# A nanobody against the strand and helices of RelE

A tyrosine near the N terminus of RelE, an addiction module toxin from Lactobacillaceae, offered a binder an aromatic ring, a hydroxyl and the backbone of a strand. Around it lay lysines and helices bearing both polar and nonpolar side chains. All structures and binding effects described here were computed, and none was measured.

Target sequence: MYAVKYEPQFKKDYKKFKKDHPELIKDFKNTVNQLVNKGKVGDGYDLHPLDKRGGNCSGHFDYHLSDGKVDVVVIYKPHKTNPIIRLVRIGNHGDLFEGKETY

Starting nanobody: DVQLQESGGGSVQAGGSLTLSCTASGLTNNDYIFGWYRQAPGKERELIATINDIEIAVYKDSVQGRFIITRDNTGDNTKSTVTLQMNRLKPEDTAVYYCNTEPNDSSDETWGQGTRVTVSS

This is the structural model for those sequences.
Amino acid sequence: MYAVKYEPQFKKDYKKFKKDHPELIKDFKNTVNQLVNKGKVGDGYDLHPLDKRGGNCSGHFDYHLSDGKVDVVVIYKPHKTNPIIRLVRIGNHGDLFEGKETY
Amino acid sequence: DVQLQESGGGSVQAGGSLTLSCTASGLTNNDYIFGWYRQAPGKERELIATINDIEIAVYKDSVQGRFIITRDNTGDNTKSTVTLQMNRLKPEDTAVYYCNTEPNDSSDETWGQGTRVTVSS
């Protein structure tokens, strides 16, 4: 079982997520339990690594809630050597990726 | 200094319930993560549940649906009480249960002394 840590920005994102998508809170919590117990989310969550960019993206993953029907992405980073998962961001693509992942 | 004290351990028949409590003092803010661990005789200590300051609770699969972790934040950032409600107990749940906490932004752990739970068949 993995320990979970929460980036300060994730907690701010989560407040907005709860307000915008209260119907998805249960789905989100199910994914966190899957990460903690299995180290990954199930196939329906479209899990992708972000580490092709190098730098701060190294070791990061994203996945999608709501079977892809609503634009909500969760970004997390597993620790390299310890059983720790760090939740980094939650929100829509515009908020999370607006220009940040471009040169 | 952060200090933790567990209570609520004891003996119970299989299928029964127990509630464990962990009182924390000396916290410097509300951004601590609390966890319950257990250690059965001859086994390694295992994390079974965590909860953070915004009440995101996470469980090991073996206790999911039977155990409920809750946190009572009082508005006094120096103190907190964390509770583990254990339902439908099995003999395999027999262990010493430990409360643990650390700041969300570090690994500076504090441990309680443990409370023993015995589940008889």

Numbering runs sequentially along each chain, without an antibody scheme. Substitutions always belong to the nanobody, and each step was applied to the baseline, the best design up to then.

## The CDR2 and CDR3 contacts

Step 1 combined p.Ile54Met and p.Val58Arg in CDR2. Ile54 had rested against RelE Lys11 and Tyr14, and Val58 against RelE Val36. Predicted affinity fell sharply. No reliable binding mode emerged; the longer side chains may have fitted poorly, though neither could be blamed alone.

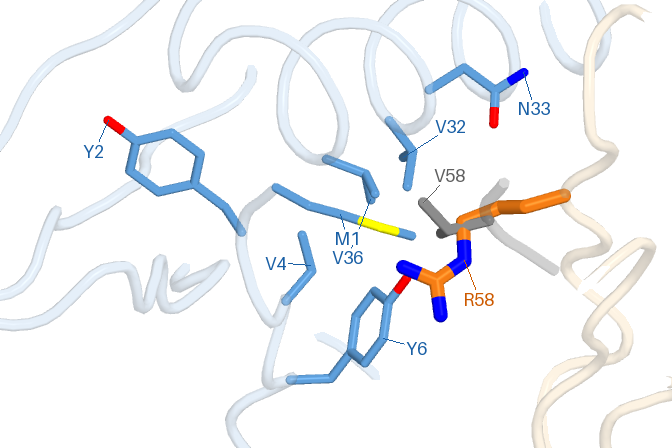
Substitution p.Val58Arg near RelE Val32, Asn33 and Val36, with the old side chain gray, the new one orange and target residues blue. Dashes in these pictures mark polar contacts in a single prediction; only those that persist from model to model count as bonds in the text.

Step 2 introduced p.Pro103Val and p.Asn104Phe in CDR3. Pro103 had hydrogen-bonded through its backbone to RelE Lys5, while Asn104 touched RelE Tyr6 and bonded to its backbone. The variant was predicted to bind much worse. Its placement was uncertain, perhaps because phenylalanine lacks the bonding amide and valine lacks proline's rigidity.

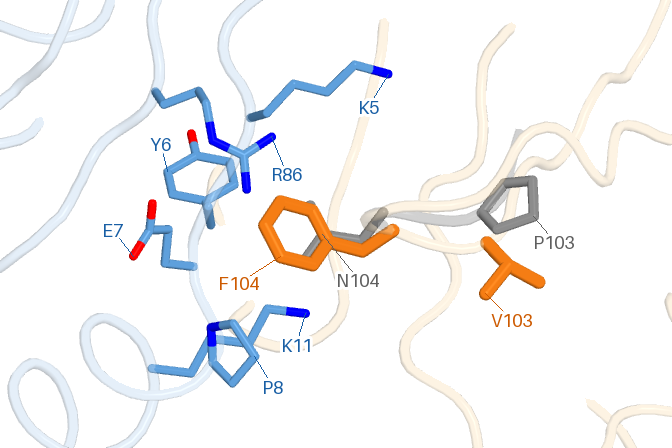
Substitutions p.Pro103Val and p.Asn104Phe near RelE Lys5, Tyr6 and Arg86.

In step 3, p.Asn52Glu and p.Val58Phe replaced residues lying against RelE Tyr6 and Val36, respectively. The pair was predicted to weaken binding greatly. Without a dependable pose, the effects of added charge and bulk could not be separated.

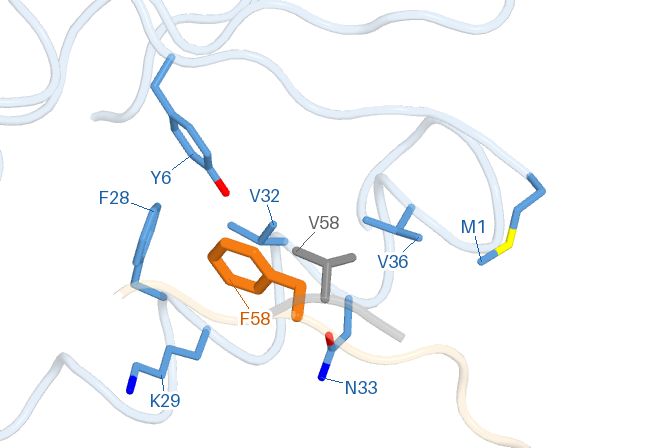
Substitution p.Val58Phe near RelE Val32, Asn33 and Val36.

Step 4 made p.Val58Asn alone, at the contact with RelE Val36. Predicted affinity fell. The complex could not be modelled with confidence, but a polar amide plausibly cost some nonpolar contact in this setting.

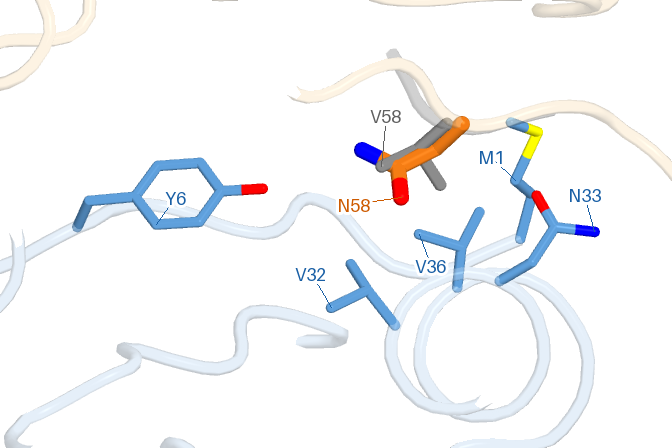
Substitution p.Val58Asn near RelE Val32, Asn33 and Val36.

Step 5 paired p.Ile54Arg with p.Tyr59His. Ile54 had touched RelE Lys11 and Tyr14, and the Tyr59 backbone had bonded to RelE Asn33 and Asn37. These substitutions were expected to reduce affinity severely. No trustworthy pose resulted, although repulsion between arginine and the target's Lys11 was one possible cause.

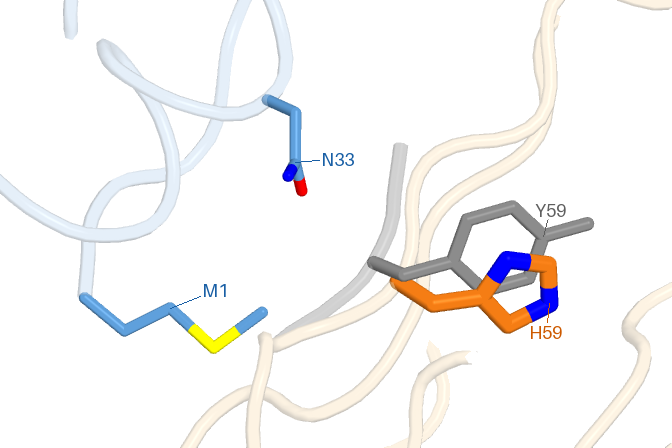
Substitution p.Tyr59His near RelE Met1 and Asn33.

Step 6 brought p.Asn52Phe, at a contact with RelE Tyr6, and p.Tyr59Asn, at the backbone bonds to RelE Asn33 and Asn37. This design was predicted to bind worse. The nanobody shifted: Phe52 met RelE Tyr6 and Lys11, while Asn59 only grazed RelE Asn33. Its Asp53 lost a salt bridge to RelE Lys11, and Ile54 left RelE Lys11 and Tyr14, which probably outweighed the contacts gained.

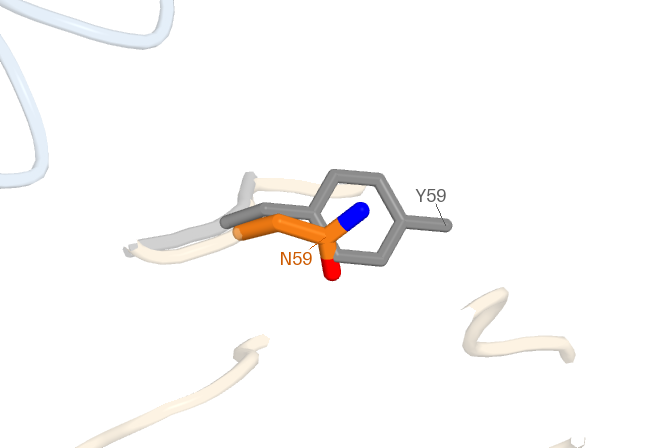
Substitution p.Tyr59Asn, with the old binder overlaid on the new pose and no target residue near enough to draw.

## The strand edge and its neighbouring helices

In step 7, p.Glu102Tyr replaced a CDR3 residue that had formed a salt bridge with RelE Lys5. Predicted affinity rose, and the variant became the baseline. Tyr102 lay against that lysine and hydrogen-bonded to the backbone of RelE Val4, while the nanobody's Val58 gained contact with RelE Val32 and Asn33. These gains apparently outweighed the lost charge pairs, including one between framework Asp61 and RelE Lys38.

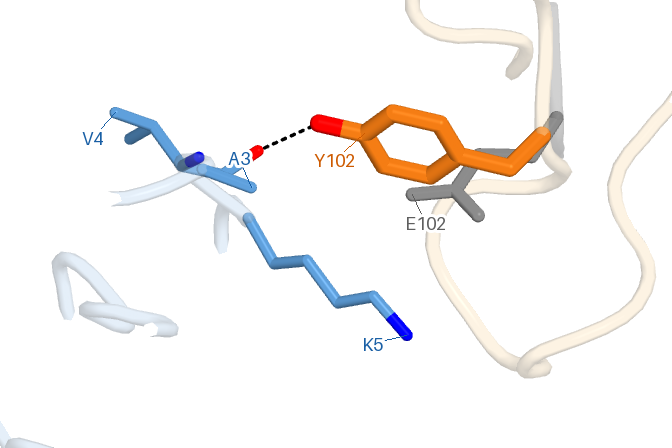
Substitution p.Glu102Tyr beside RelE Ala3, Val4 and Lys5.

Step 8 applied p.Val58Asn to this baseline, where the valine touched RelE Met1, Val32, Asn33 and Val36. It was predicted to weaken binding substantially. Asn58 reached only RelE Val32 and Val36, and the nanobody's Tyr59 and Asp61 lost backbone bonds to RelE Asn37. In this context, the amide seemed to unsettle the adjoining contacts.

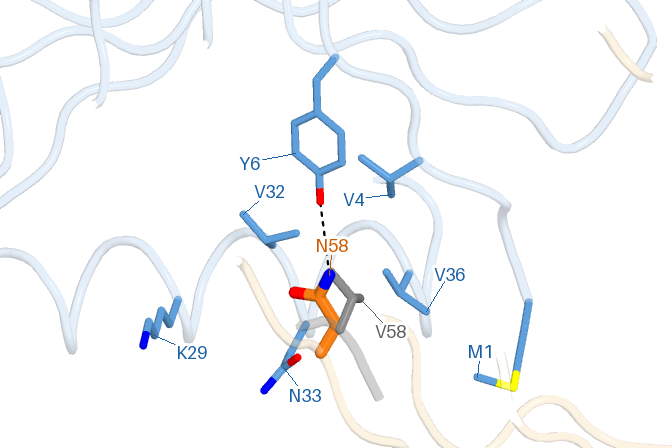
Substitution p.Val58Asn near RelE Met1, Val32, Asn33 and Val36.

Step 9 joined p.Asp31Glu in CDR1 with p.Tyr102Thr. Asp31 had formed a salt bridge with RelE Lys11, and Tyr102 had engaged RelE Val4 and Lys5. The combination was expected to enhance affinity and was carried forward. Glu31 kept the bridge, whereas Thr102 merely brushed the target's Lys5. The benefit may have arisen in CDR2, where Asp53 gained a hydrogen bond to RelE Tyr6 and Ile54 reached RelE Tyr6 and Phe10. Neither substitution could be credited alone.

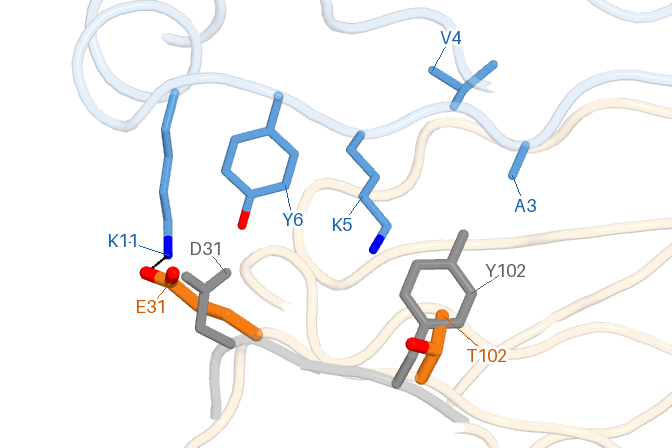
Substitutions p.Asp31Glu and p.Tyr102Thr near RelE Val4, Lys5, Tyr6 and Lys11.

## Around the target's Lys5, Tyr6 and Lys11

Step 10 made p.Asp53His and p.Ser106Phe. Asp53 had bonded to RelE Tyr6 and paired with RelE Lys11, and the Ser106 backbone had bonded to RelE Lys5. Predicted affinity dropped steeply. The pose was unresolved; losing the carboxylate, crowding the strand, or both could have been responsible.

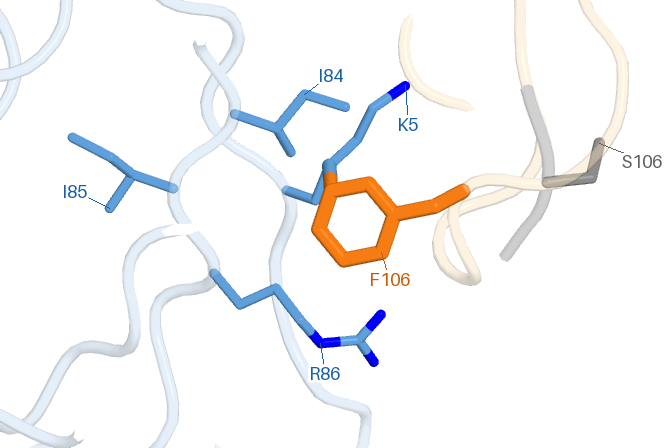
Substitution p.Ser106Phe near RelE Lys5, Ile84 and Arg86.

In step 11, p.Ile33Met altered a contact with RelE Lys5, and p.Asn104Gln lengthened the amide bonded to the backbone of RelE Tyr6. The design was predicted to bind far worse. Both new side chains only skimmed the strand, and the nanobody lost its Glu31 salt bridge and Ser106 backbone bond. The strand contacts seemed sensitive to side-chain length and shape.

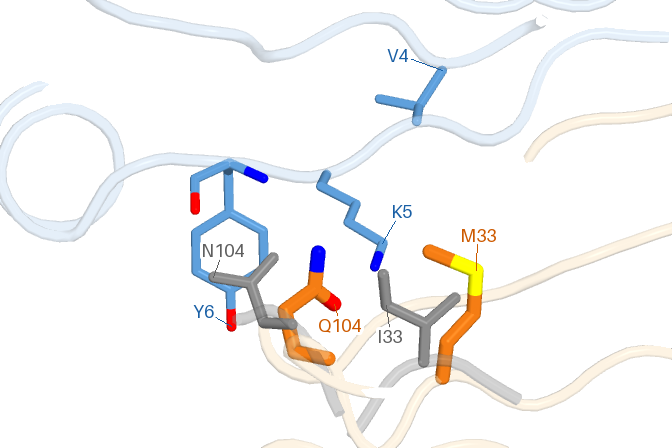
Substitutions p.Ile33Met and p.Asn104Gln beside RelE Val4, Lys5 and Tyr6.

Step 12 used p.Ile54Val to shorten a side chain nestled among RelE Tyr6, Phe10, Lys11 and Tyr14. This was expected to reduce affinity greatly. No convincing pose remained. Since only a methylene group had gone, the result suggested that isoleucine filled this aromatic patch closely.

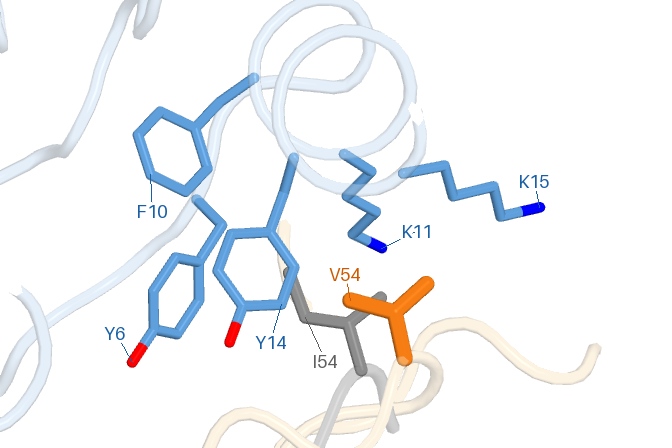
Substitution p.Ile54Val among RelE Tyr6, Phe10, Lys11 and Tyr14.

Step 13 combined p.Thr102Tyr and p.Pro103Asn, both at residues in marginal contact with RelE Lys5. Predicted affinity fell a long way. Tyr102 recovered its bond to the RelE Val4 backbone and Asn103 stayed peripheral, but Asp53 lost its bond to RelE Tyr6 and Ile54 its contact there. Tyrosine had helped earlier, so the cost may have come from removing proline or from reversing the CDR2 gains.

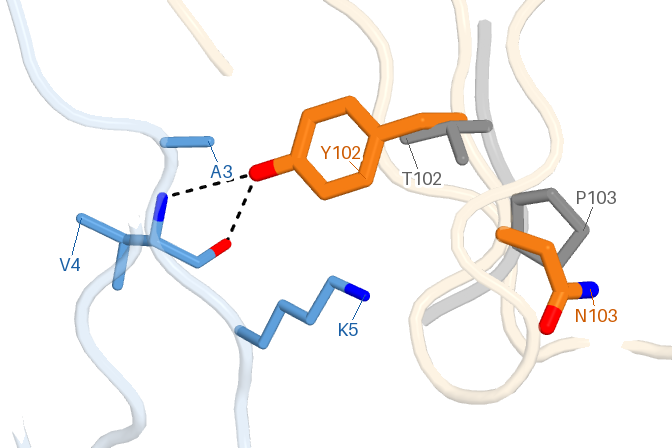
Substitutions p.Thr102Tyr and p.Pro103Asn beside RelE Ala3, Val4 and Lys5.

Step 14 introduced p.Glu31Arg, at the salt bridge to RelE Lys11, and p.Ile33Tyr, at the contact with RelE Lys5. Together they were predicted to weaken binding markedly. Arg31 scarcely reached RelE Tyr6, while Tyr33 touched RelE Val4 and bonded to its backbone. That bond probably could not offset reversing the charge near a lysine.

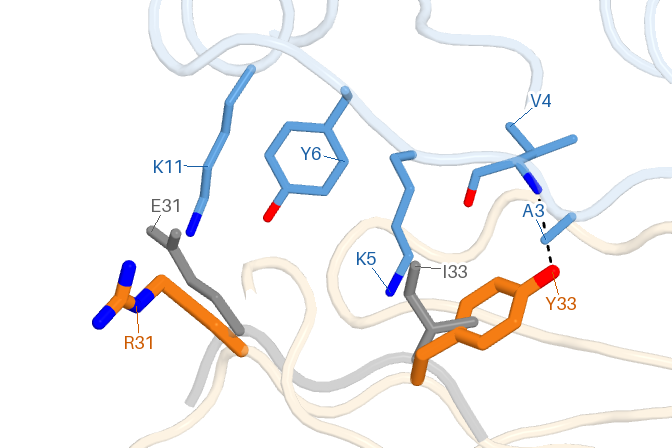
Substitutions p.Glu31Arg and p.Ile33Tyr near RelE Val4, Lys5, Tyr6 and Lys11.

In step 15, p.Asp53Leu replaced the partner of RelE Tyr6 and Lys11, and p.Ser106Phe again changed a residue whose backbone bonded to RelE Lys5. The variant was predicted to bind much worse. It had no well-defined pose. Leucine could not supply aspartate's polar bonds, but the phenylalanine shared with step 10 might equally have explained both results.

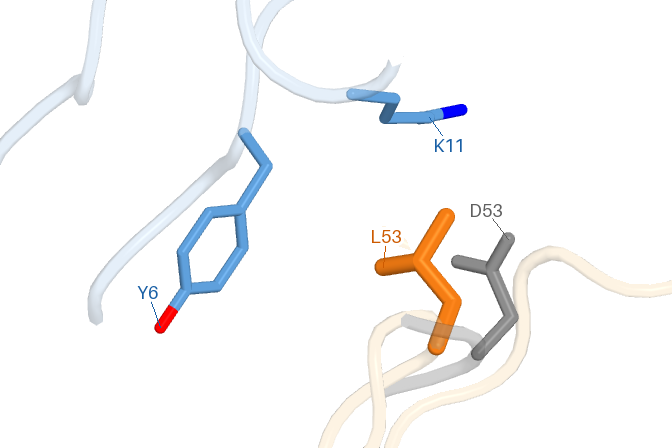
Substitution p.Asp53Leu near RelE Tyr6 and Lys11.

Step 16 made p.Thr102Lys, where threonine had lightly touched RelE Lys5. A large fall in predicted affinity followed. Lys102 found no lasting partner, and the nanobody lost the Glu31 salt bridge and the Asp53 bond to RelE Tyr6. Repulsion from the target's Lys5 was a plausible cause.

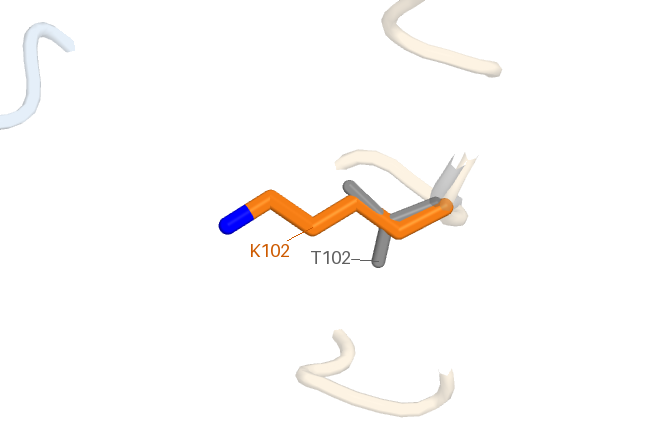
Substitution p.Thr102Lys, with the old binder overlaid on the new pose and no target residue within drawing range.

## The helix carrying Asn33 and Val36

Step 17 paired p.Ala57Ile with p.Val58Asn. Ala57 had grazed RelE Asn33, and Val58 had rested against RelE Val32, Asn33 and Val36. The pair was predicted to strengthen binding and became the baseline. Ile57 made no persistent target contact, while Asn58 hydrogen-bonded to RelE Asn33 and still touched RelE Val36. The nanobody's Gln64 also bonded to RelE Asn33, and Thr102 to RelE Lys5. Asparagine alone had been unfavorable on earlier baselines, so Ile57 or the substitutions from step 9 may have helped position its amide.

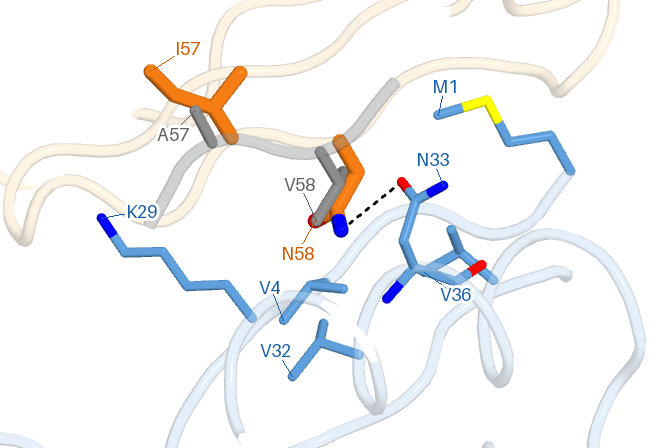
Substitutions p.Ala57Ile and p.Val58Asn near RelE Lys29, Val32, Asn33 and Val36.

## What RelE wants from a binder

The best design carried p.Asp31Glu, p.Ala57Ile, p.Val58Asn and p.Glu102Thr. It was predicted to bind far better than the starting nanobody, with a confidently modelled interface.

Final nanobody: DVQLQESGGGSVQAGGSLTLSCTASGLTNNEYIFGWYRQAPGKERELIATINDIEIINYKDSVQGRFIITRDNTGDNTKSTVTLQMNRLKPEDTAVYYCNTTPNDSSDETWGQGTRVTVSS

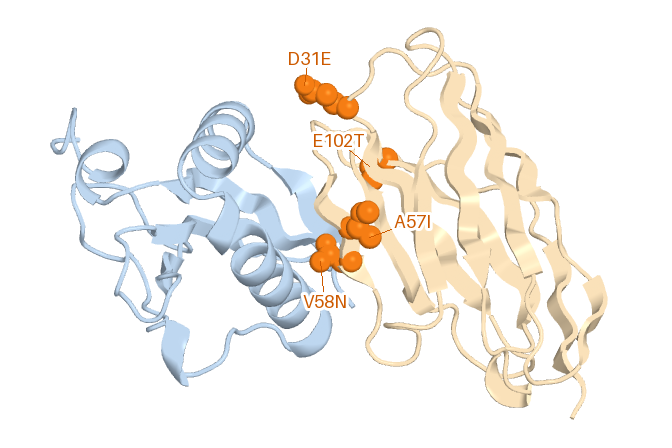
The whole final complex, with RelE pale blue, the nanobody pale orange and side chains that differ from the start as orange spheres.

The predictions favored acidic residues at nanobody positions 31 and 53, facing RelE Lys11, and isoleucine at 54 against RelE Tyr6, Phe10 and Tyr14. Along the target's strand, they favored uncharged threonine or, depending on context, tyrosine at 102. Retaining Ile33, Pro103, Asn104 and Ser106 also looked best, though these were changed only in pairs. At RelE Asn33, Val36 and Asn37, the modelled interface drew on the backbones of the nanobody's Tyr59 and Asp61 and a compact residue at 58: valine, or asparagine alongside Ile57 in the final background.

The predictions argued against positive charge near RelE Lys5 or Lys11, against shortening Ile54 and, less certainly, against bulky residues at nanobody positions 58 and 106.